Side-chain changes in a minibinder against a bacterial ferredoxin-type protein

The target was a bacterial protein containing a 4Fe-4S ferredoxin-type domain. Its binding site comprised short helical stretches and the cysteine-bearing loops beside them.

Target sequence: MAKAKGDIVINIEKCKGCELCVAACPQDTLEQAKKVNTKGYLYIVKINDECTGCTNCALVCPEGAITVYRETGRKKEPVAKITNVQKDITVTVEE

Starting binder, 63 residues: SMDDMYFRRFLLLLRIVVIDKEVARKYEPEFDRLADILENSDSPDNRKAARKIRKLYNKYLNG

Computed backbone of the complex, before any changes:
């Protein structure tokens, strides 16, 4: 069975280099760069084309820096957009 | 699937450690339980991600 095909876009200027997205990516699509953004953070980049659009990276990014897309034939569609991530201290782990 | 639900919650717990370490400590037992479950998942992708996530979580929590 063919894998789903996805992509991600990282706003490197929002990235603070925490590497949560690197750990969360099962396809090892992400890696910390050896360059800093304008704020001095070692930002995260995509290093291969193995993304499946699983949305894990967007879910964990505390800065809301990542948008995830999935291919639906000839078109990529955004499938995850996280807003207010930094302000949502109540992102609770439900019991 | 149950693994998908567990993994999503696991990721939310991971994010908390960067946002507020004191809140994260409250949920550490649940994080550890989910880590154990997912490190033994039938999914190789889940097992691999769980190991990486656990290492990073402990780094942030104890750093």
């Amino acid at each position: 069975m063919a894998k789903a095909k996805g992509d991600i876009v990282i706003n490197i200027e929002k990235c603070k280099g925490c590497e949560l997205c690197v750990a969360a990516c099962p396809q090892d699509t992400l890696e910390q760069a050896k360059k800093v953004n304008t704020k001095g953070y070692l930002y995260i980049v995509k290093i291969n084309d193995e993304c499946t659009g699983c949305t894990n990276c967007a879910l964990v990014c505390p800065e809301g820096a990542i948008t995830v897309y999935r291919e639906t034939g000839r078109k990529k569609e955004p499938v995850a957009k996280i807003t207010n991530v930094q302000k949502d201290i109540t992102v609770t782990v439900e019991e | 699937s149950m693994d998908d639900m567990y993994f999503r919650r696991f990721l939310l717990l991971l994010r908390i450690v960067v946002i507020d370490k004191e809140v994260a400590r409250k949920y550490e037992p649940e994080f550890d339980r989910l880590a154990d479950i997912l490190e033994n998942s039938d999914s190789p992708d889940n097992r691999k991600a769980a190991r990486k996530i656990r290492k990073l979580y402990n780094k942030y929590l104890n750093g």

All structures were models, and each effect on binding was computed rather than measured. Every round altered the best binder so far, called the reference, and was compared with it.

In the starting model, Leu11, Leu14, Arg15 and Val18 on the binder's first helix covered a largely nonpolar patch that included target Leu20, Leu59, Val60 and Pro62. The third helix ran from target Cys18 past Ala23 and Ala24 to Asp28, which formed salt bridges with binder Lys48 and Lys52.

Round 1 put glycine in place of Leu11 and proline in place of Leu13, and the binder was predicted to attach far less firmly. Leu11 had rested against target Ala24, Asn56, Leu59 and Val60, whereas Leu13 had no stable contact. The variant could not be placed reliably on the target. Lost packing or a disrupted first helix could have been responsible, since both glycine and proline destabilize helices.

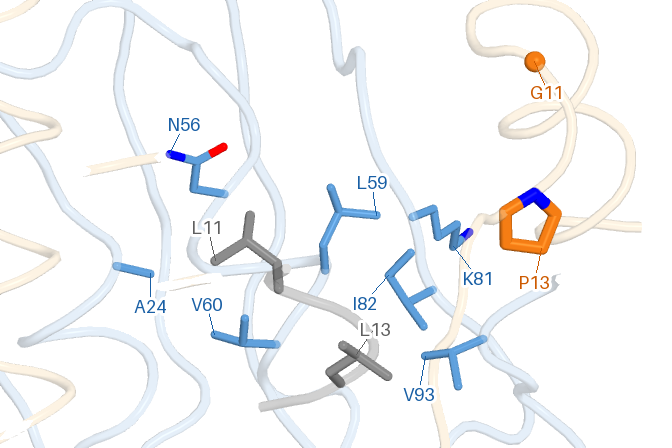
Glycine in place of Leu11 and proline in place of Leu13, overlaid on the reference pose, with old side chains gray, new ones orange and target residues, including Ala24, Asn56, Leu59 and Val60, blue. Only one of the repeated predictions is pictured each time, with dashes for its possible hydrogen bonds; the text counts only contacts that most of the models share.

In round 2, with valine in place of Leu12 and tyrosine in place of Val18, predicted binding was about as tight as the reference's. Tyr18 kept the contacts with target Leu20 and Pro62 and added Cys18, while Val12 settled against target Val91. Position 18 apparently had room for a ring, but neither change was kept.

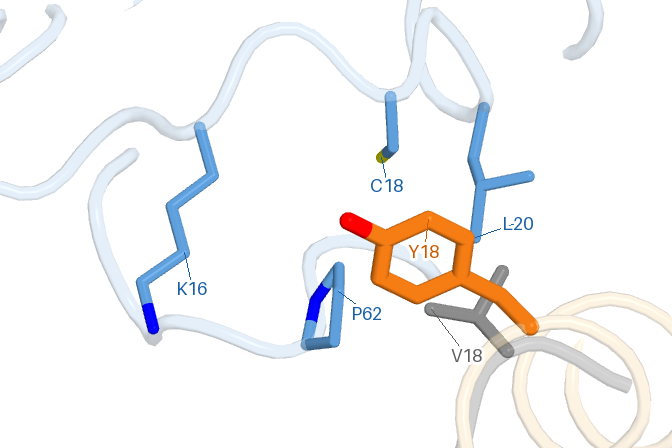
Tyrosine in place of Val18, with target Lys16, Cys18, Leu20 and Pro62.

Round 3 tested glycine in place of Ile53, and the modelled interaction roughly kept its strength. The isoleucine, on the third helix, had covered target Ala23 and Ala24, while glycine only grazed Ala23. Binder Val18 gained target Cys18, and binder Tyr60 lost target Leu20. These contacts did not explain why removing the side chain cost so little.

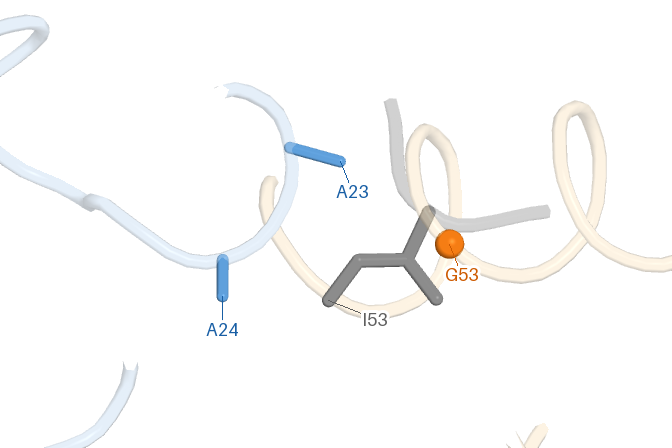
Glycine in place of Ile53, with target Ala23 and Ala24.

In round 4, the computed effect of proline in place of Asp20 and aspartate in place of Leu56 was to reduce binding greatly. Binder Asp20 lay in a loop without a lasting contact, but Leu56 had leaned on target Leu20. No dependable bound arrangement emerged. A charge against that nonpolar residue was one plausible cause, and a constrained loop another.

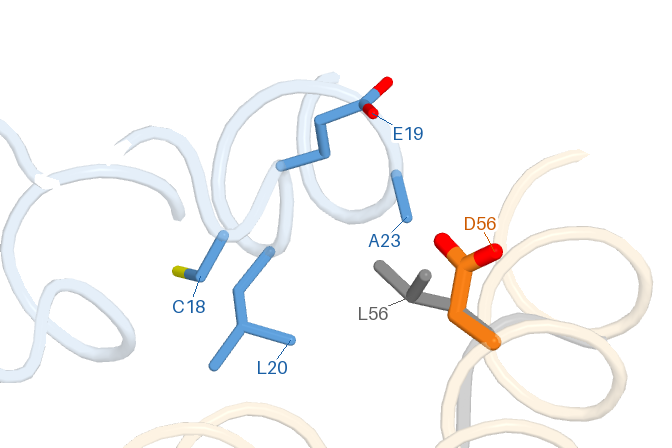
Aspartate in place of Leu56, overlaid on the reference pose, with target Cys18, Glu19, Leu20 and Ala23.

Round 5, with tryptophan in place of Arg8 and leucine in place of Ile53, gave a variant expected to bind worse than the reference. Trp8 still met target Leu59, and Leu53 still met target Ala23 and Ala24. However, both salt bridges to target Asp28 disappeared, and binder Leu11 lost target Ala24, suggesting that the new shapes shifted the binder's fit.

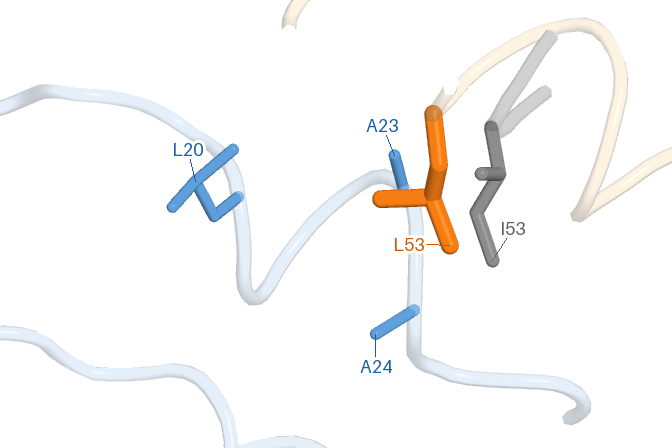
Leucine in place of Ile53, with target Leu20, Ala23 and Ala24.

Carrying proline in place of Leu14 and leucine in place of Tyr60, the round 6 binder was predicted to hold far less firmly. Both original residues had touched target Leu20, and Tyr60 had hydrogen-bonded to the backbone of target Cys18. The variant's position on the target was uncertain. Proline may have distorted the first helix, and a leucine side chain cannot form hydrogen bonds.

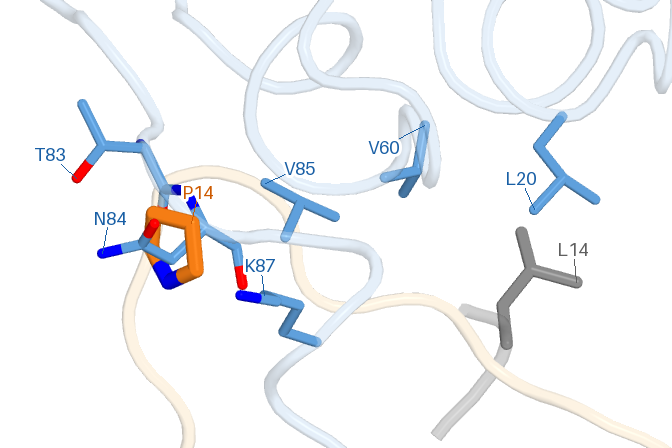
Proline in place of Leu14, overlaid on the reference pose, with target residues including Leu20 and Val60.

In round 7, with alanine in place of Leu14 and glutamate in place of Asp20, predicted binding was tighter. Ala14 only brushed target Leu20 and Val60, and Glu20 only brushed target Lys87. Elsewhere, binder Val18, Ala49 and Ile53 gained target Cys18, Ala24 and Leu20, respectively, while losses included the hydrogen bond from binder Arg15 to target Leu59. A smaller residue 14 may have let the helices settle differently, although its effect was not isolated. This variant became the reference.

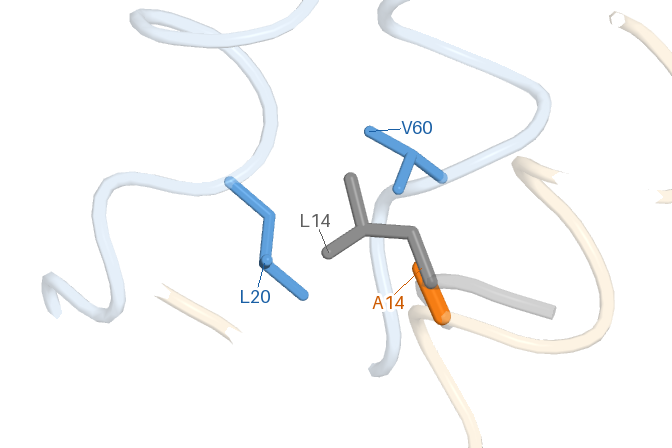
Alanine in place of Leu14, with target Leu20 and Val60.

Round 8 put valine in place of Ala49, and the modelled interaction gained strength. Alanine had contacted only target Ala24, whereas valine also reached Pro26, although binder Ile53 lost target Leu20. The added methyl groups probably filled a small nonpolar space beside the third helix. Val49 was carried forward.

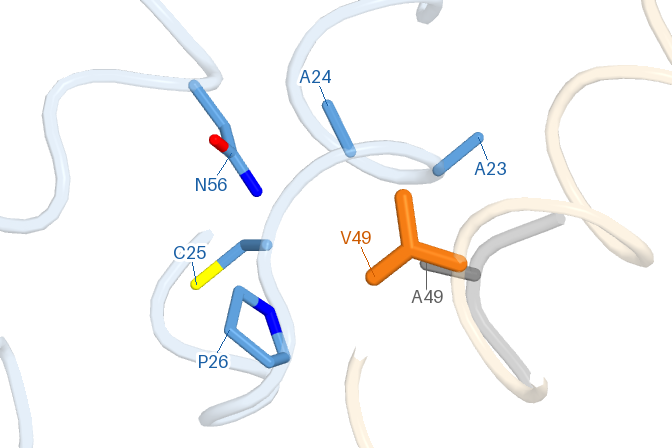
Valine in place of Ala49, with target Ala23, Ala24, Cys25, Pro26 and Asn56.

In round 9, glutamate in place of Arg15 and isoleucine in place of Glu20 sharply reduced computed binding. Arg15 had lain against target Val60, while Glu15 met Pro62, and binder Val18 lost target Cys18 and Pro62. Binder residue 20 had no persistent contact before or after. Charge reversal at position 15 was the likelier cause, since glutamate cannot donate hydrogen bonds to nearby backbone carbonyls, but a loop effect remained possible.

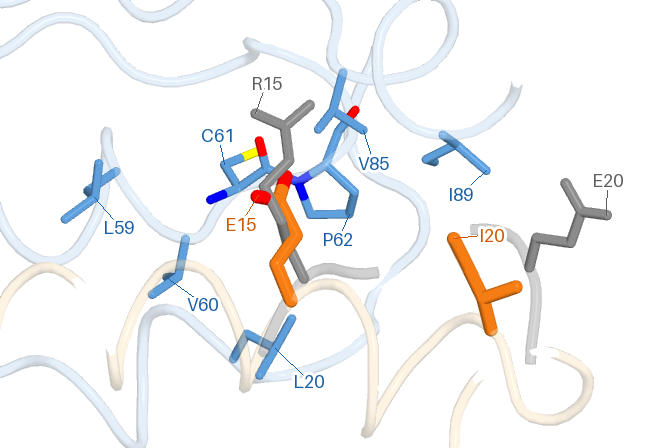
Glutamate in place of Arg15 and isoleucine in place of Glu20, with target residues including Leu59, Val60, Cys61 and Pro62.

Relative to the reference, the round 10 variant, with phenylalanine in place of Ile53, was expected to bind far worse. The ring retained target Ala23 and Ala24 and added Leu20, but binder Ile19, Leu56 and Tyr60 lost their packing against target Pro62, Glu19 and Cys18, respectively. Its bulk may have pushed that end of the interface apart.

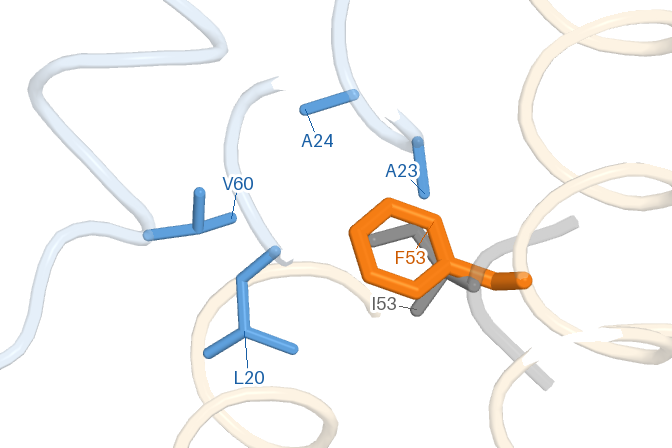
Phenylalanine in place of Ile53, with target Leu20, Ala23, Ala24 and Val60.

With glutamine in place of Lys48, the round 11 binder was predicted to attach about as firmly as the reference. Lysine had formed a salt bridge with target Asp28 and a hydrogen bond to the Pro26 backbone, whereas glutamine scarcely reached Pro26. Binder Lys52 still paired with target Asp28, which may have sufficed. The reference kept Lys48.

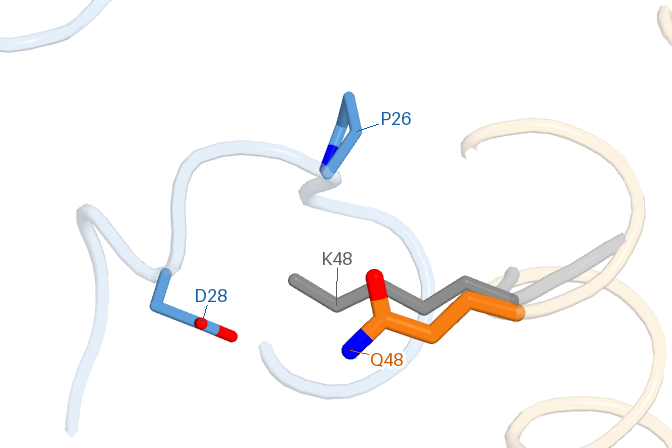
Glutamine in place of Lys48, with target Pro26 and Asp28.

In round 12, with aspartate in place of Glu20 and lysine in place of Tyr60, predicted binding was much like the reference's. Lys60 reproduced the tyrosine's packing and backbone hydrogen bond at target Cys18, suggesting that a long hydrogen-bond donor could stand in for the ring. Binder residue 20 again made no consistent contact. Neither change was adopted.

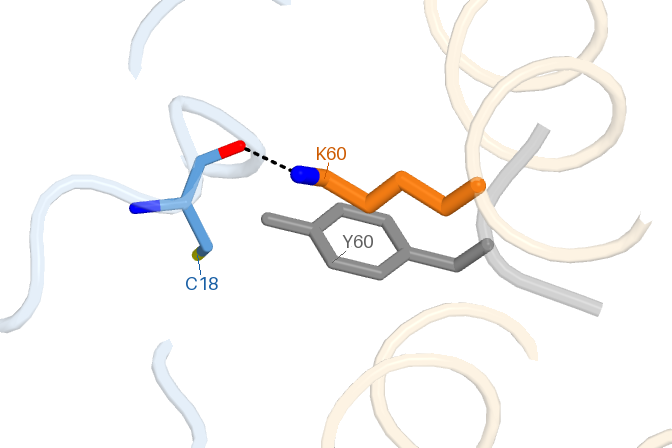
Lysine in place of Tyr60, with target Cys18.

Round 13 combined alanine in place of Phe7 with isoleucine in place of Asp45, and the modelled interaction stayed about as strong. Alanine gave up only a marginal contact with target Asn56, and Ile45 sat against target Pro26 as aspartate had. Neither the ring nor the charge seemed essential, and the reference stood.

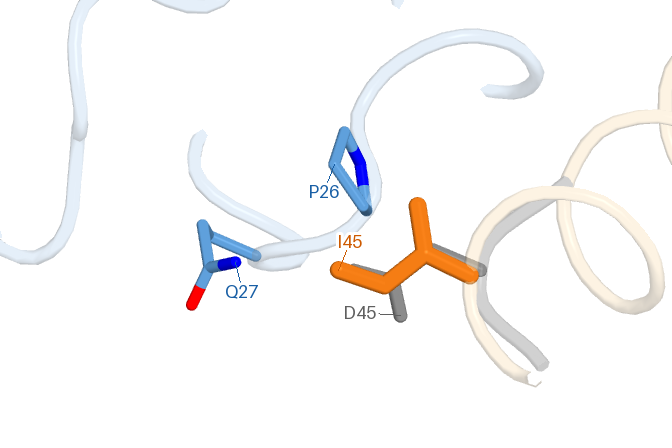
Isoleucine in place of Asp45, with target Pro26 and Gln27.

In round 14, glutamate in place of Ile19 and glycine in place of Ile53 lowered computed binding. The glutamate kept the contact with target Pro62, while glycine lost target Ala24 and only skimmed Ala23. Because Gly53 had been tolerated in round 3, a charge against the nonpolar proline was the likelier cause, although the reference had changed since then.

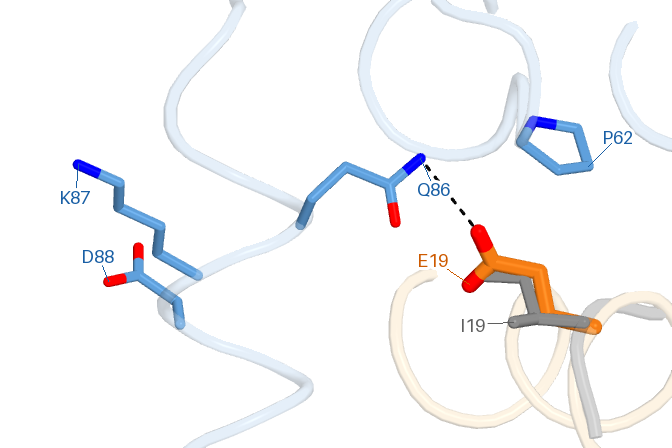
Glutamate in place of Ile19, with target Pro62, Gln86, Lys87 and Asp88.

The round 15 variant, with arginine in place of Val18 and lysine in place of Arg54, was expected to bind about the same as the reference. Arg18 kept target Cys18 and Pro62 but lost Leu20, and neither residue at position 54 engaged the target steadily. Arginine's hydrocarbon stem probably replaced some of the valine's packing. The changes were not retained.

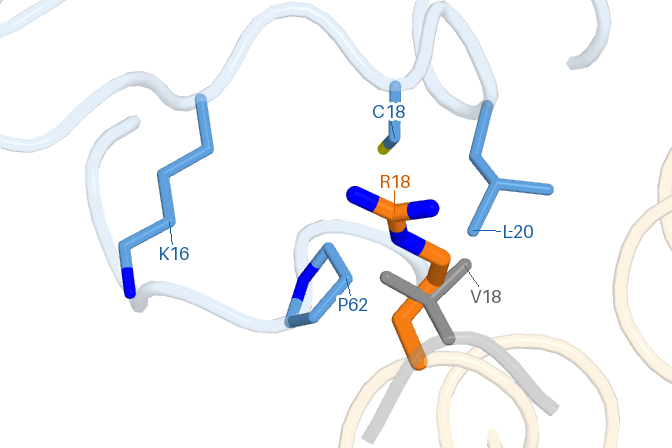
Arginine in place of Val18, with target Lys16, Cys18, Leu20 and Pro62.

Carrying glutamine in place of Phe7 and tryptophan in place of Leu11, the round 16 binder was predicted to attach more firmly. Trp11 kept the leucine's contacts with target Asn56, Leu59 and Val60 and extended to Ala24, while residue 7 still just grazed Asn56. Binder Lys52 gained hydrogen bonds to the backbone of target Val22 and Cys25, Arg15 gained target Pro62, and Arg8 lost target Leu59. The broad indole ring plausibly covered the patch better, though neither change was tested alone. Both entered the reference.

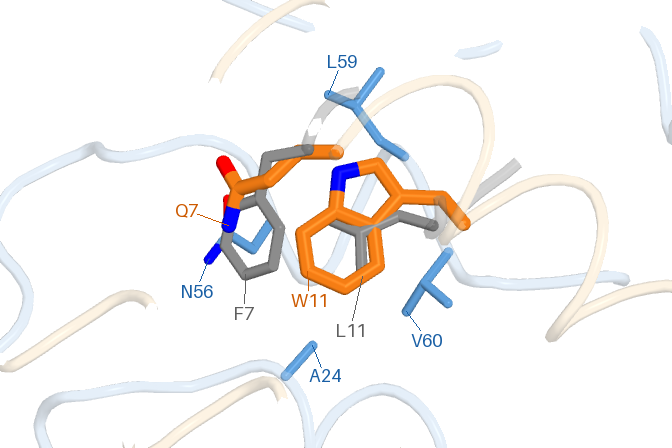
Tryptophan in place of Leu11 and glutamine in place of Phe7, with target Ala24, Asn56, Leu59 and Val60.

In round 17, with methionine in place of Arg8 and phenylalanine in place of Val49, predicted binding was far looser. Arg8 no longer had a regular partner, but Val49 had fitted against target Ala24 and Pro26. The variant yielded no trustworthy complex, possibly because the ring overfilled a space suited to valine.

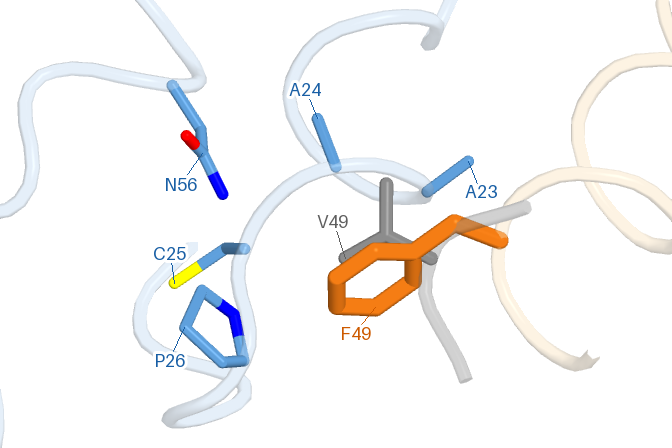
Phenylalanine in place of Val49, overlaid on the reference pose, with target residues including Ala24, Cys25 and Pro26.

Round 18 put histidine in place of Gln7, and the modelled interaction lost a great deal of strength. The light contact with target Asn56 vanished, and binder Arg15 lost target Pro62. Meanwhile, binder Trp11 gained a hydrogen bond to target Asn56, and binder Leu12 reached target Val91. These small shifts did not account for so large a drop.

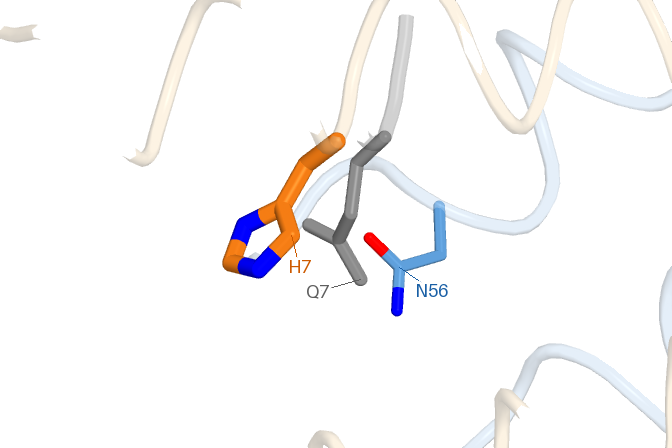
Histidine in place of Gln7, with target Asn56.

In round 19, the computed effect of valine in place of Gln7 and serine in place of Leu56 was a large reduction in binding. Val7 skimmed target Asn56 as glutamine had. Leu56 had packed against target Glu19 and Leu20, whereas serine hardly reached Leu20 and Ala23. Lost nonpolar cover was consistent with round 4, but round 18 showed that position 7 could also have contributed.

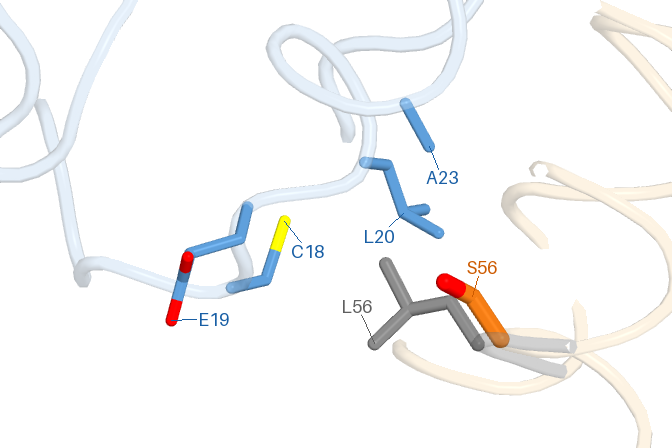
Serine in place of Leu56, with target Cys18, Glu19, Leu20 and Ala23.

The best design was that of round 16, which differed from the start by Gln7, Trp11, Ala14, Glu20 and Val49. It was predicted to bind far better than the starting binder, and its interface was modelled with confidence.

Final sequence: SMDDMYQRRFWLLARIVVIEKEVARKYEPEFDRLADILENSDSPDNRKVARKIRKLYNKYLNG

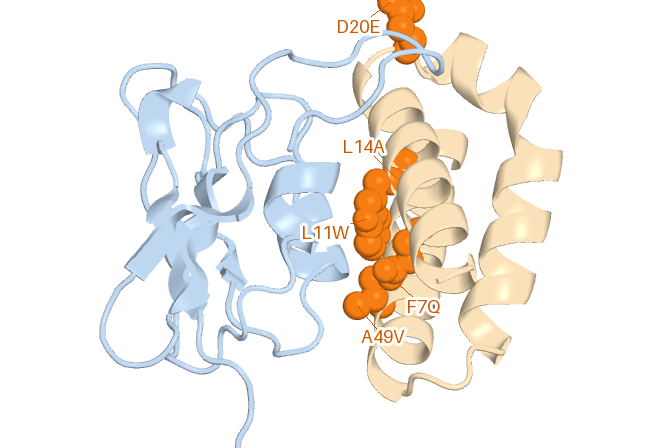
The whole final complex, with the target pale blue, the binder pale orange and side chains that differ from the start as orange spheres.

Overall, the predictions favored two helices with closely fitted nonpolar side chains, flanked by hydrogen-bond donors to the target backbone. On the first helix, this meant a large aromatic residue at position 11 over target Ala24, Asn56, Leu59 and Val60, arginine at 15 for the target Leu59 backbone, and a nonpolar residue at 19 against target Pro62. Glutamine at 7 and a small residue at 14 accompanied gains, though each arrived with a second change. On the third helix, the predictions favored valine at 49 against target Ala24 and Pro26, nothing bulkier than isoleucine at 53, and leucine at 56 beside target Leu20. Binder Lys52, never varied, engaged target Asp28 and the nearby backbone, and either tyrosine or lysine at 60 served target Cys18.

Binder positions 18, 45 and 48 tolerated the alternatives tried. The predictions most directly disfavored phenylalanine at 53 and, alongside Trp11, histidine at 7. Paired changes also argued against glycine or proline within the first helix, acidic residues at 15, 19 or 56, serine at 56, and a large ring at 49.